# Minibinder substitutions against a bacterial DUF3795 domain-containing protein

The target is a DUF3795 domain-containing protein from bacteria.

Target sequence: MDTGWLAACGLDCGPCEIRLAPADEVAARVVVDWFRSQGWLAEGEGMAQVLDRKMYCTGCLGSRETHWSADCWILTCCVDQRGHDNCAQCERFPCPRLVDWARQNEGYGAALARLQRLHAGSGMPPA

Starting minibinder: SEEEEFRRLLEEFIKRASRKYGVSESELREILRDFLRSGGEDEEAFREALRELSKINFKVAKEFFYFIMELKGEKPDHHYHPYHPYQ

All structures here are computed, and every statement about binding is a prediction from a modeled interface rather than a measurement.

## Step 1: F58K

With F58K, predicted affinity decreases sharply. In the parent sequence, the best design so far, F58 sits in the binder's fourth helix and rests against target W40, M55 and W68. The lysine variant has no reliable placement on the target. These large, mostly nonpolar residues probably need a hydrophobic partner, and a flexible, charged side chain is a poor replacement for the ring.

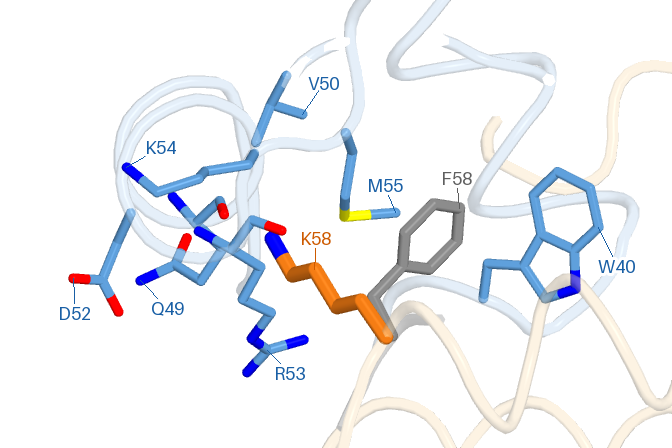
F58K laid onto the earlier design's pose near target W40, R53, K54 and M55, with the old side chain in gray, the new one in orange and target residues in blue. Each close-up shows one of several predicted models, with close polar atoms joined by dashes; a bond that most other predictions lack is treated as absent in the text.

## Step 2: K20T

K20T ranks lower than the parent sequence. Binder K20, in the first helix, forms a salt bridge with target D71. Threonine is short and neutral, so it cannot reproduce that pairing, and the binding mode becomes uncertain. The positive charge may be especially useful because binder E63 also lies near D71, where the acids would repel each other.

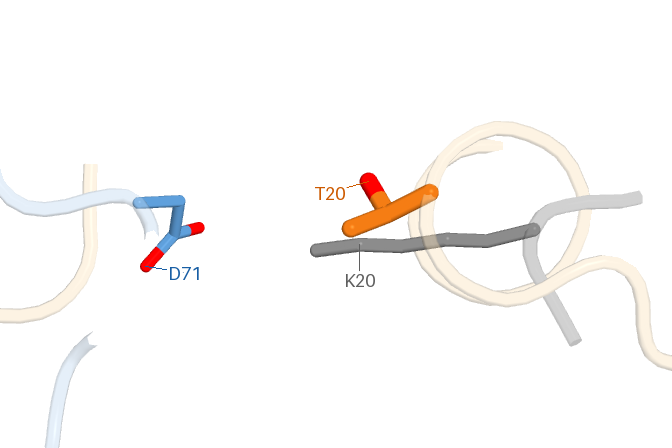
K20T beside target D71.

## Step 3: S54E

S54E is predicted to be damaging. Binder S54, in the third helix, lies against target W40 and hydrogen-bonds to its backbone. No dependable complex emerges with glutamate, which is longer and lacks serine's hydroxyl donor. The site likely suits a small polar group that can approach the target's main chain closely.

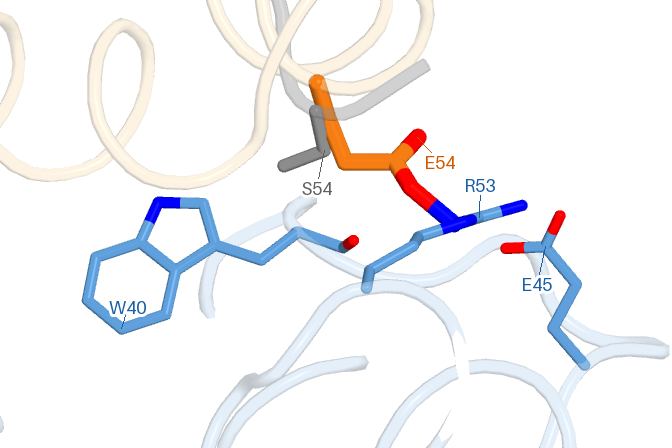
S54E with target W40, E45 and R53.

## Step 4: K59H + P82A

Together, K59H + P82A score below the parent sequence. In the fourth helix, binder K59 only grazes target R64 and E65, and histidine is similarly distant from target E65 and H67. In the binder's C-terminal loop, P82 leans on target W34, whereas alanine just brushes target L11 as the binder repositions. Losing the contact between proline and tryptophan could explain the decline, but neither substitution is tested alone.

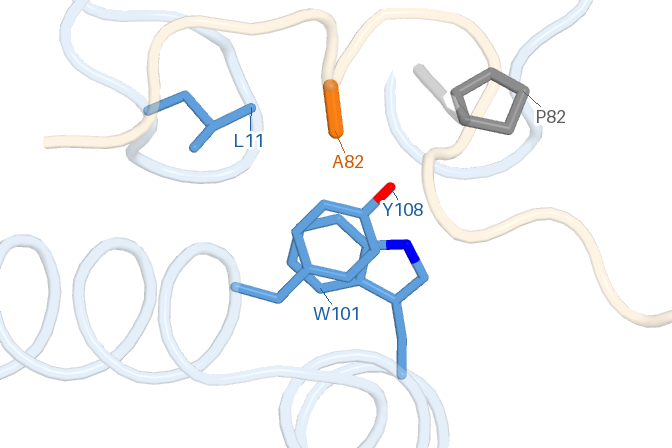
P82A near target L11, W101 and Y108, with the old binder laid onto the new pose.

## Step 5: L50F + K62A

Predicted binding is weaker with L50F + K62A. Binder L50, in the third helix, contacts target W40. Binder K62, in the fourth, lies along target W68 and donates a hydrogen bond to its backbone. Alanine removes that reach and that donor, while phenylalanine adds bulk beside W40. The variant cannot be placed with confidence, and either change could be responsible.

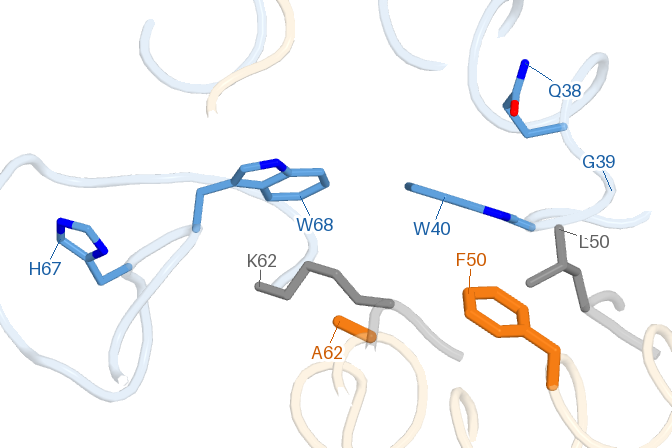
L50F + K62A with target Q38, G39, W40, H67 and W68.

## Step 6: R47E + S54E

R47E + S54E ranks far below the parent sequence. Binder R47, in the third helix, makes only glancing contact with target S37, Q38 and G39, while binder S54 supplies the hydrogen bond to the W40 backbone. The doubly acidic variant has no trustworthy pose. Because the drop exceeds that for S54E alone, reversing the charge at 47 seems to add a cost. An acid may be unwelcome near the backbone carbonyls at the end of this target helix.

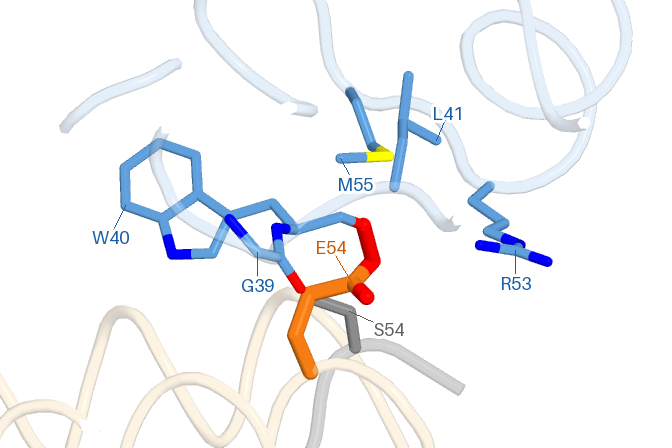
S54E, from the R47E + S54E variant, with target G39, W40, L41, R53 and M55.

## Step 7: K62S

Predicted affinity decreases greatly with K62S. Lysine at this binder position offers both a hydrocarbon stretch to cover target W68 and an amine to reach its backbone. Serine is probably too short for either job, and the model finds no convincing complex. This agrees with step 5, although the contacts do not explain why that double substitution loses less.

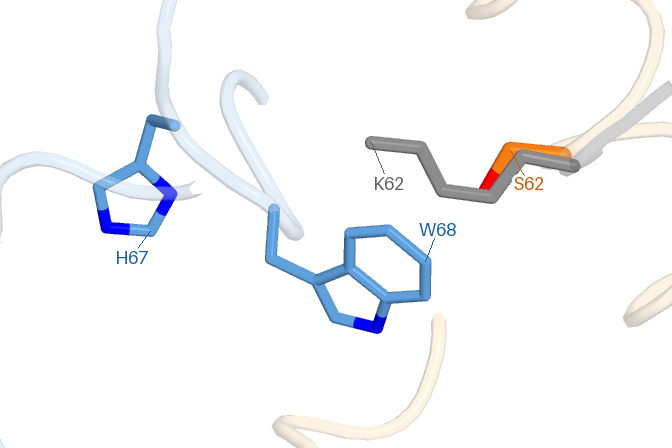
K62S beside target H67 and W68.

## Step 8: Y66S

Y66S is predicted to be tolerated, scoring about level with the parent sequence, which is retained. Binder Y66, in the fourth helix, hydrogen-bonds to target W68, while serine makes no consistent contact. The binder adjusts its position and its R51 meets target A42. The tyrosine's hydrogen bond appears dispensable, or is offset by the rearrangement.

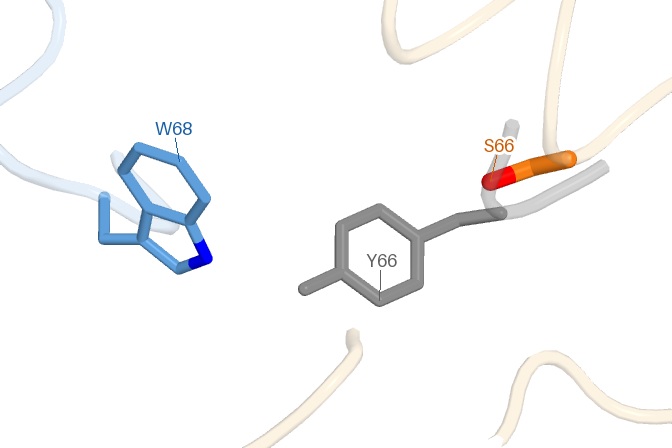
Y66S beside target W68.

## Step 9: K59R

Predicted affinity increases with K59R, which becomes the parent sequence. Where lysine merely skims target R64 and E65, arginine hydrogen-bonds to the backbone of target K54, Y56 and H67. Its broad guanidinium group can donate in several directions, which likely lets it bridge these loop segments in a way that lysine and histidine do not.

The binder also resettles. Its R51 moves from resting on target G39 to A42, its K55 meets target R53, and its K62 gains contact with target W40. The hydrogen bond from binder Y66 to target W68 disappears.

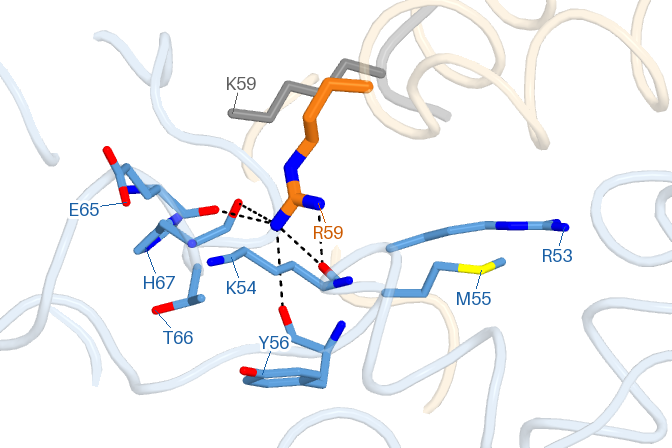
K59R with target K54, Y56, H67 and neighboring residues.

## Step 10: L50Q

L50Q scores above the parent sequence and is carried forward. Following the previous rearrangement, binder L50 has only marginal contact with target Q38 and G39. Glutamine reaches target W40, and a change in pose brings binder S54 against that tryptophan too. The gain plausibly reflects a closer fit around W40 in this particular arrangement.

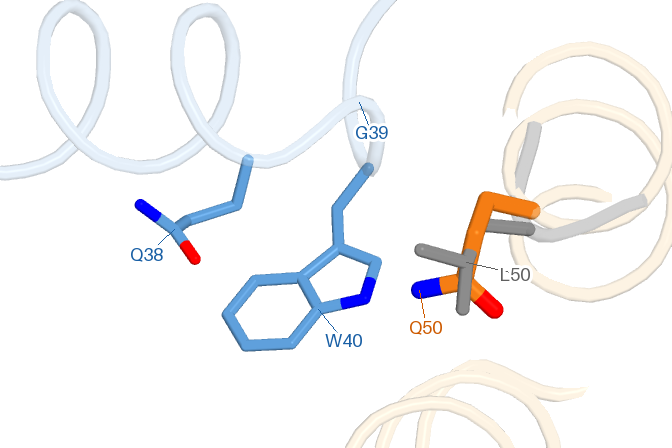
L50Q with target Q38, G39 and W40.

## Step 11: L32V + F65R

The pair L32V + F65R is predicted to be advantageous, and both substitutions enter the parent sequence. Binder position 32, in the second helix, has no persistent target contact as leucine or valine. In the fourth helix, binder F65 rests on target W40. Arginine preserves that contact, extends along target Q38, and hydrogen-bonds to both its side chain and its backbone. As the pose adjusts, binder Q50 also gains a hydrogen bond to W40.

Arginine can lie against an aromatic ring while satisfying nearby polar groups, so F65R is the likelier contributor. An indirect effect of L32V cannot be excluded.

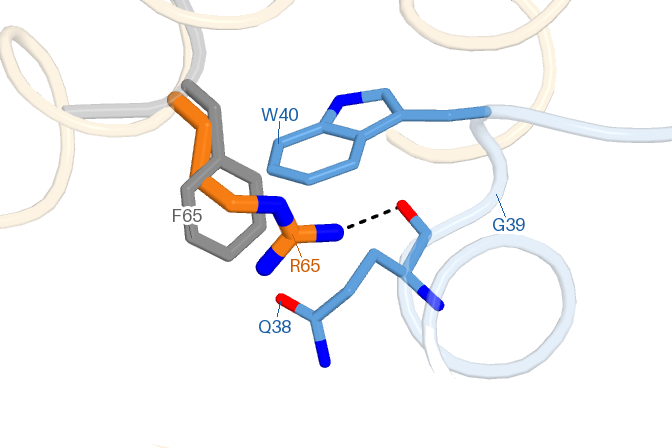
F65R with target Q38, G39 and W40.

## Step 12: K55W

With K55W, predicted binding is much weaker. Binder K55, in the third helix, is now only loosely near target E45 and R53, and tryptophan gains no more than a light touch on R53. The binder moves and its third helix loses its hold: R47 and S54 give up hydrogen bonds to the backbone of target R36 and W40, respectively, and Q50 no longer lies against W40. A bulky ring at this polar edge may displace the helix from its better contacts.

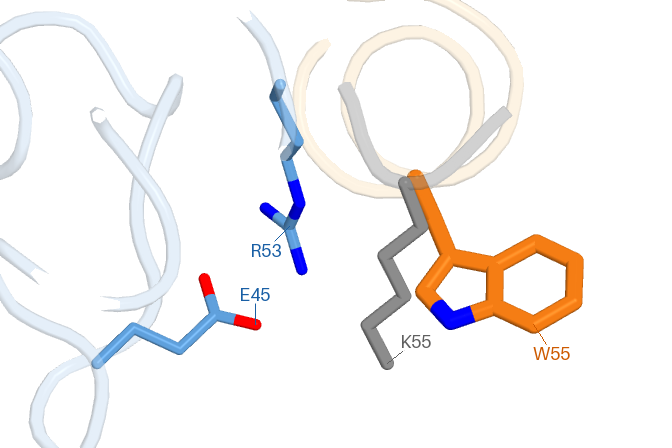
K55W beside target E45 and R53.

## Step 13: Q50L

Q50L ranks higher and becomes the parent sequence, restoring the original leucine. Binder Q50 contacts target G39 and W40 and hydrogen-bonds to W40, whereas leucine keeps only the G39 contact. In the new pose, the backbone of binder A61 hydrogen-bonds to W40 and binder Y66 settles against it, while binder R51 loses its main-chain hydrogen bond with G39.

This reverses the preference seen in step 10. With L32V + F65R now present, leucine may allow the fourth helix to engage W40 more fully, suggesting that the best residue at 50 depends on the rest of the binder.

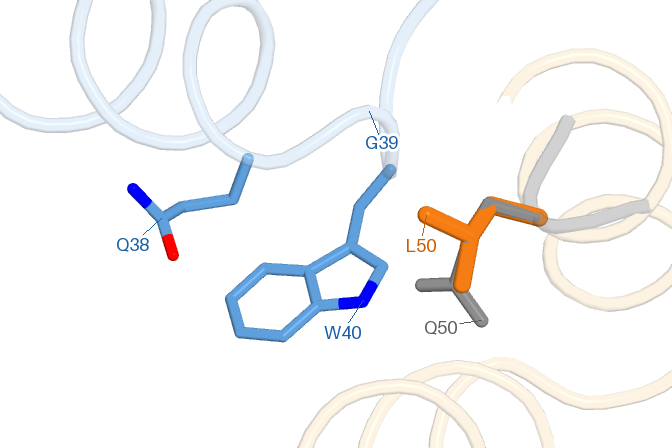
Q50L with target Q38, G39 and W40.

## Step 14: F58Y

Predicted affinity decreases with F58Y. Tyrosine touches the same target residues as phenylalanine: W40, M55 and W68. However, the pose changes, and binder R59 trades its hydrogen bonds to the backbone of target K54 and Y56 for bonding to that of R64. Binder Y80 gains contact with target I18. The added hydroxyl probably fits this nonpolar site poorly and disturbs the neighboring arginine.

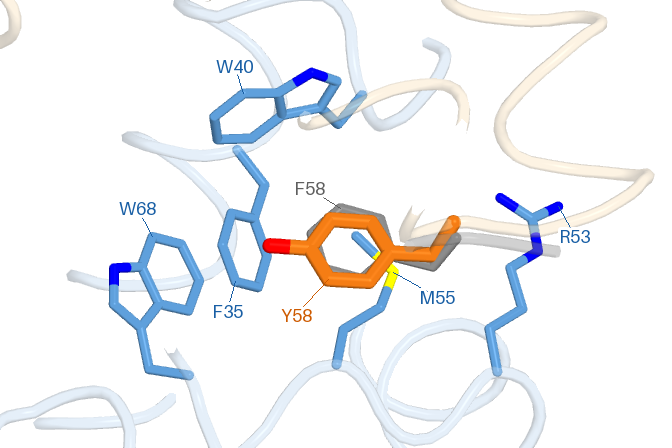
F58Y with target F35, W40, R53, M55 and W68.

## Step 15: H84D

H84D leaves predicted affinity essentially unchanged, and the parent sequence stays. Binder H84, in the C-terminal loop, nestles against target I18 and W68. Aspartate has only faint contact with target L11, W68 and Y108. Losing the histidine's packing at little cost suggests that this loop position contributes little.

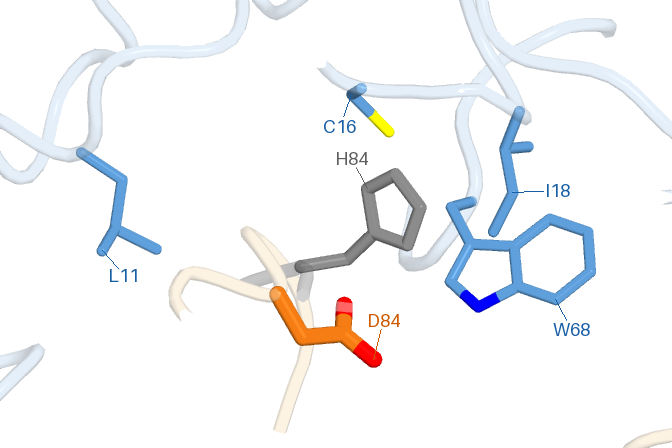
H84D with target L11, C16, I18 and W68.

## Step 16: L50F

L50F scores far below the parent sequence. Binder L50 rests on target G39, while phenylalanine contacts W40 instead. The binder shifts, its S54 loses both its packing and its backbone hydrogen bond at W40, and its R47 lets go of the target R36 backbone. A new hydrogen bond from the backbone of binder Y80 to target S69 does not compensate. The rigid ring likely crowds a space that accommodates leucine or glutamine, consistent with step 5.

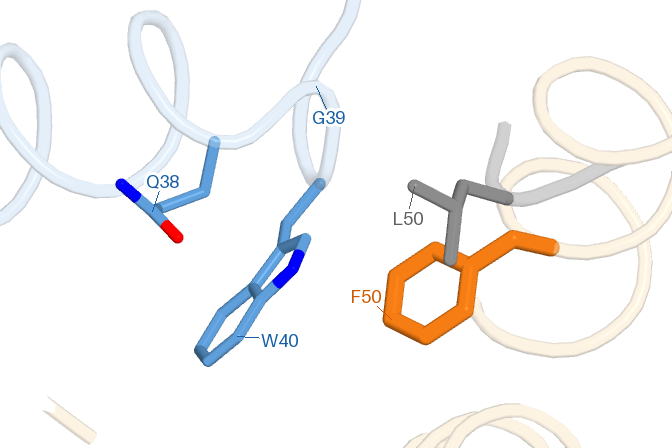
L50F with target Q38, G39 and W40.

## Final design

The best design overall is the one from step 13, carrying L32V + K59R + F65R relative to the start. It ranks far above the starting minibinder, and its interface is predicted with confidence.

Final sequence: SEEEEFRRLLEEFIKRASRKYGVSESELREIVRDFLRSGGEDEEAFREALRELSKINFRVAKEFRYFIMELKGEKPDHHYHPYHPYQ

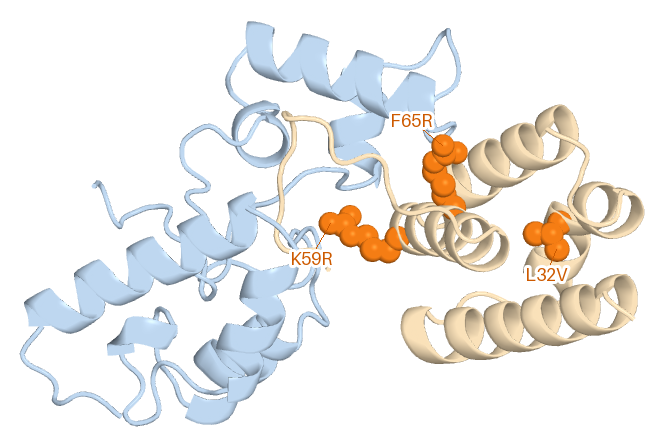
The whole final complex, with the target in pale blue, the binder in pale orange and the side chains that differ from the start as orange spheres.

## What the predictions favor against this target

The modeled interface centers on target W40, M55 and W68, held by the binder's third and fourth helices. The predictions favor phenylalanine at binder position 58 to cover this patch, a small serine at 54 to reach the W40 backbone, and a long lysine at 62 to span W40 and W68.

Around that core, they favor basic side chains with hydrogen-bond donors. Binder R59 engages the backbone of target K54, Y56 and H67, binder R47 reaches the backbone of R36, and binder K20 pairs with D71. Binder R65 suits target Q38 and W40, though its benefit is seen only together with L32V. Position 50 takes leucine or glutamine depending on context, with leucine preferred in the final design. Positions 66 and 84 appear more permissive.

The predictions argue against charge or a hydroxyl at 58, glutamate at 54 and probably 47, short side chains at 20 and 62, and bulky aromatics at 50 and 55, which cost the third helix its hydrogen bonds to the target backbone.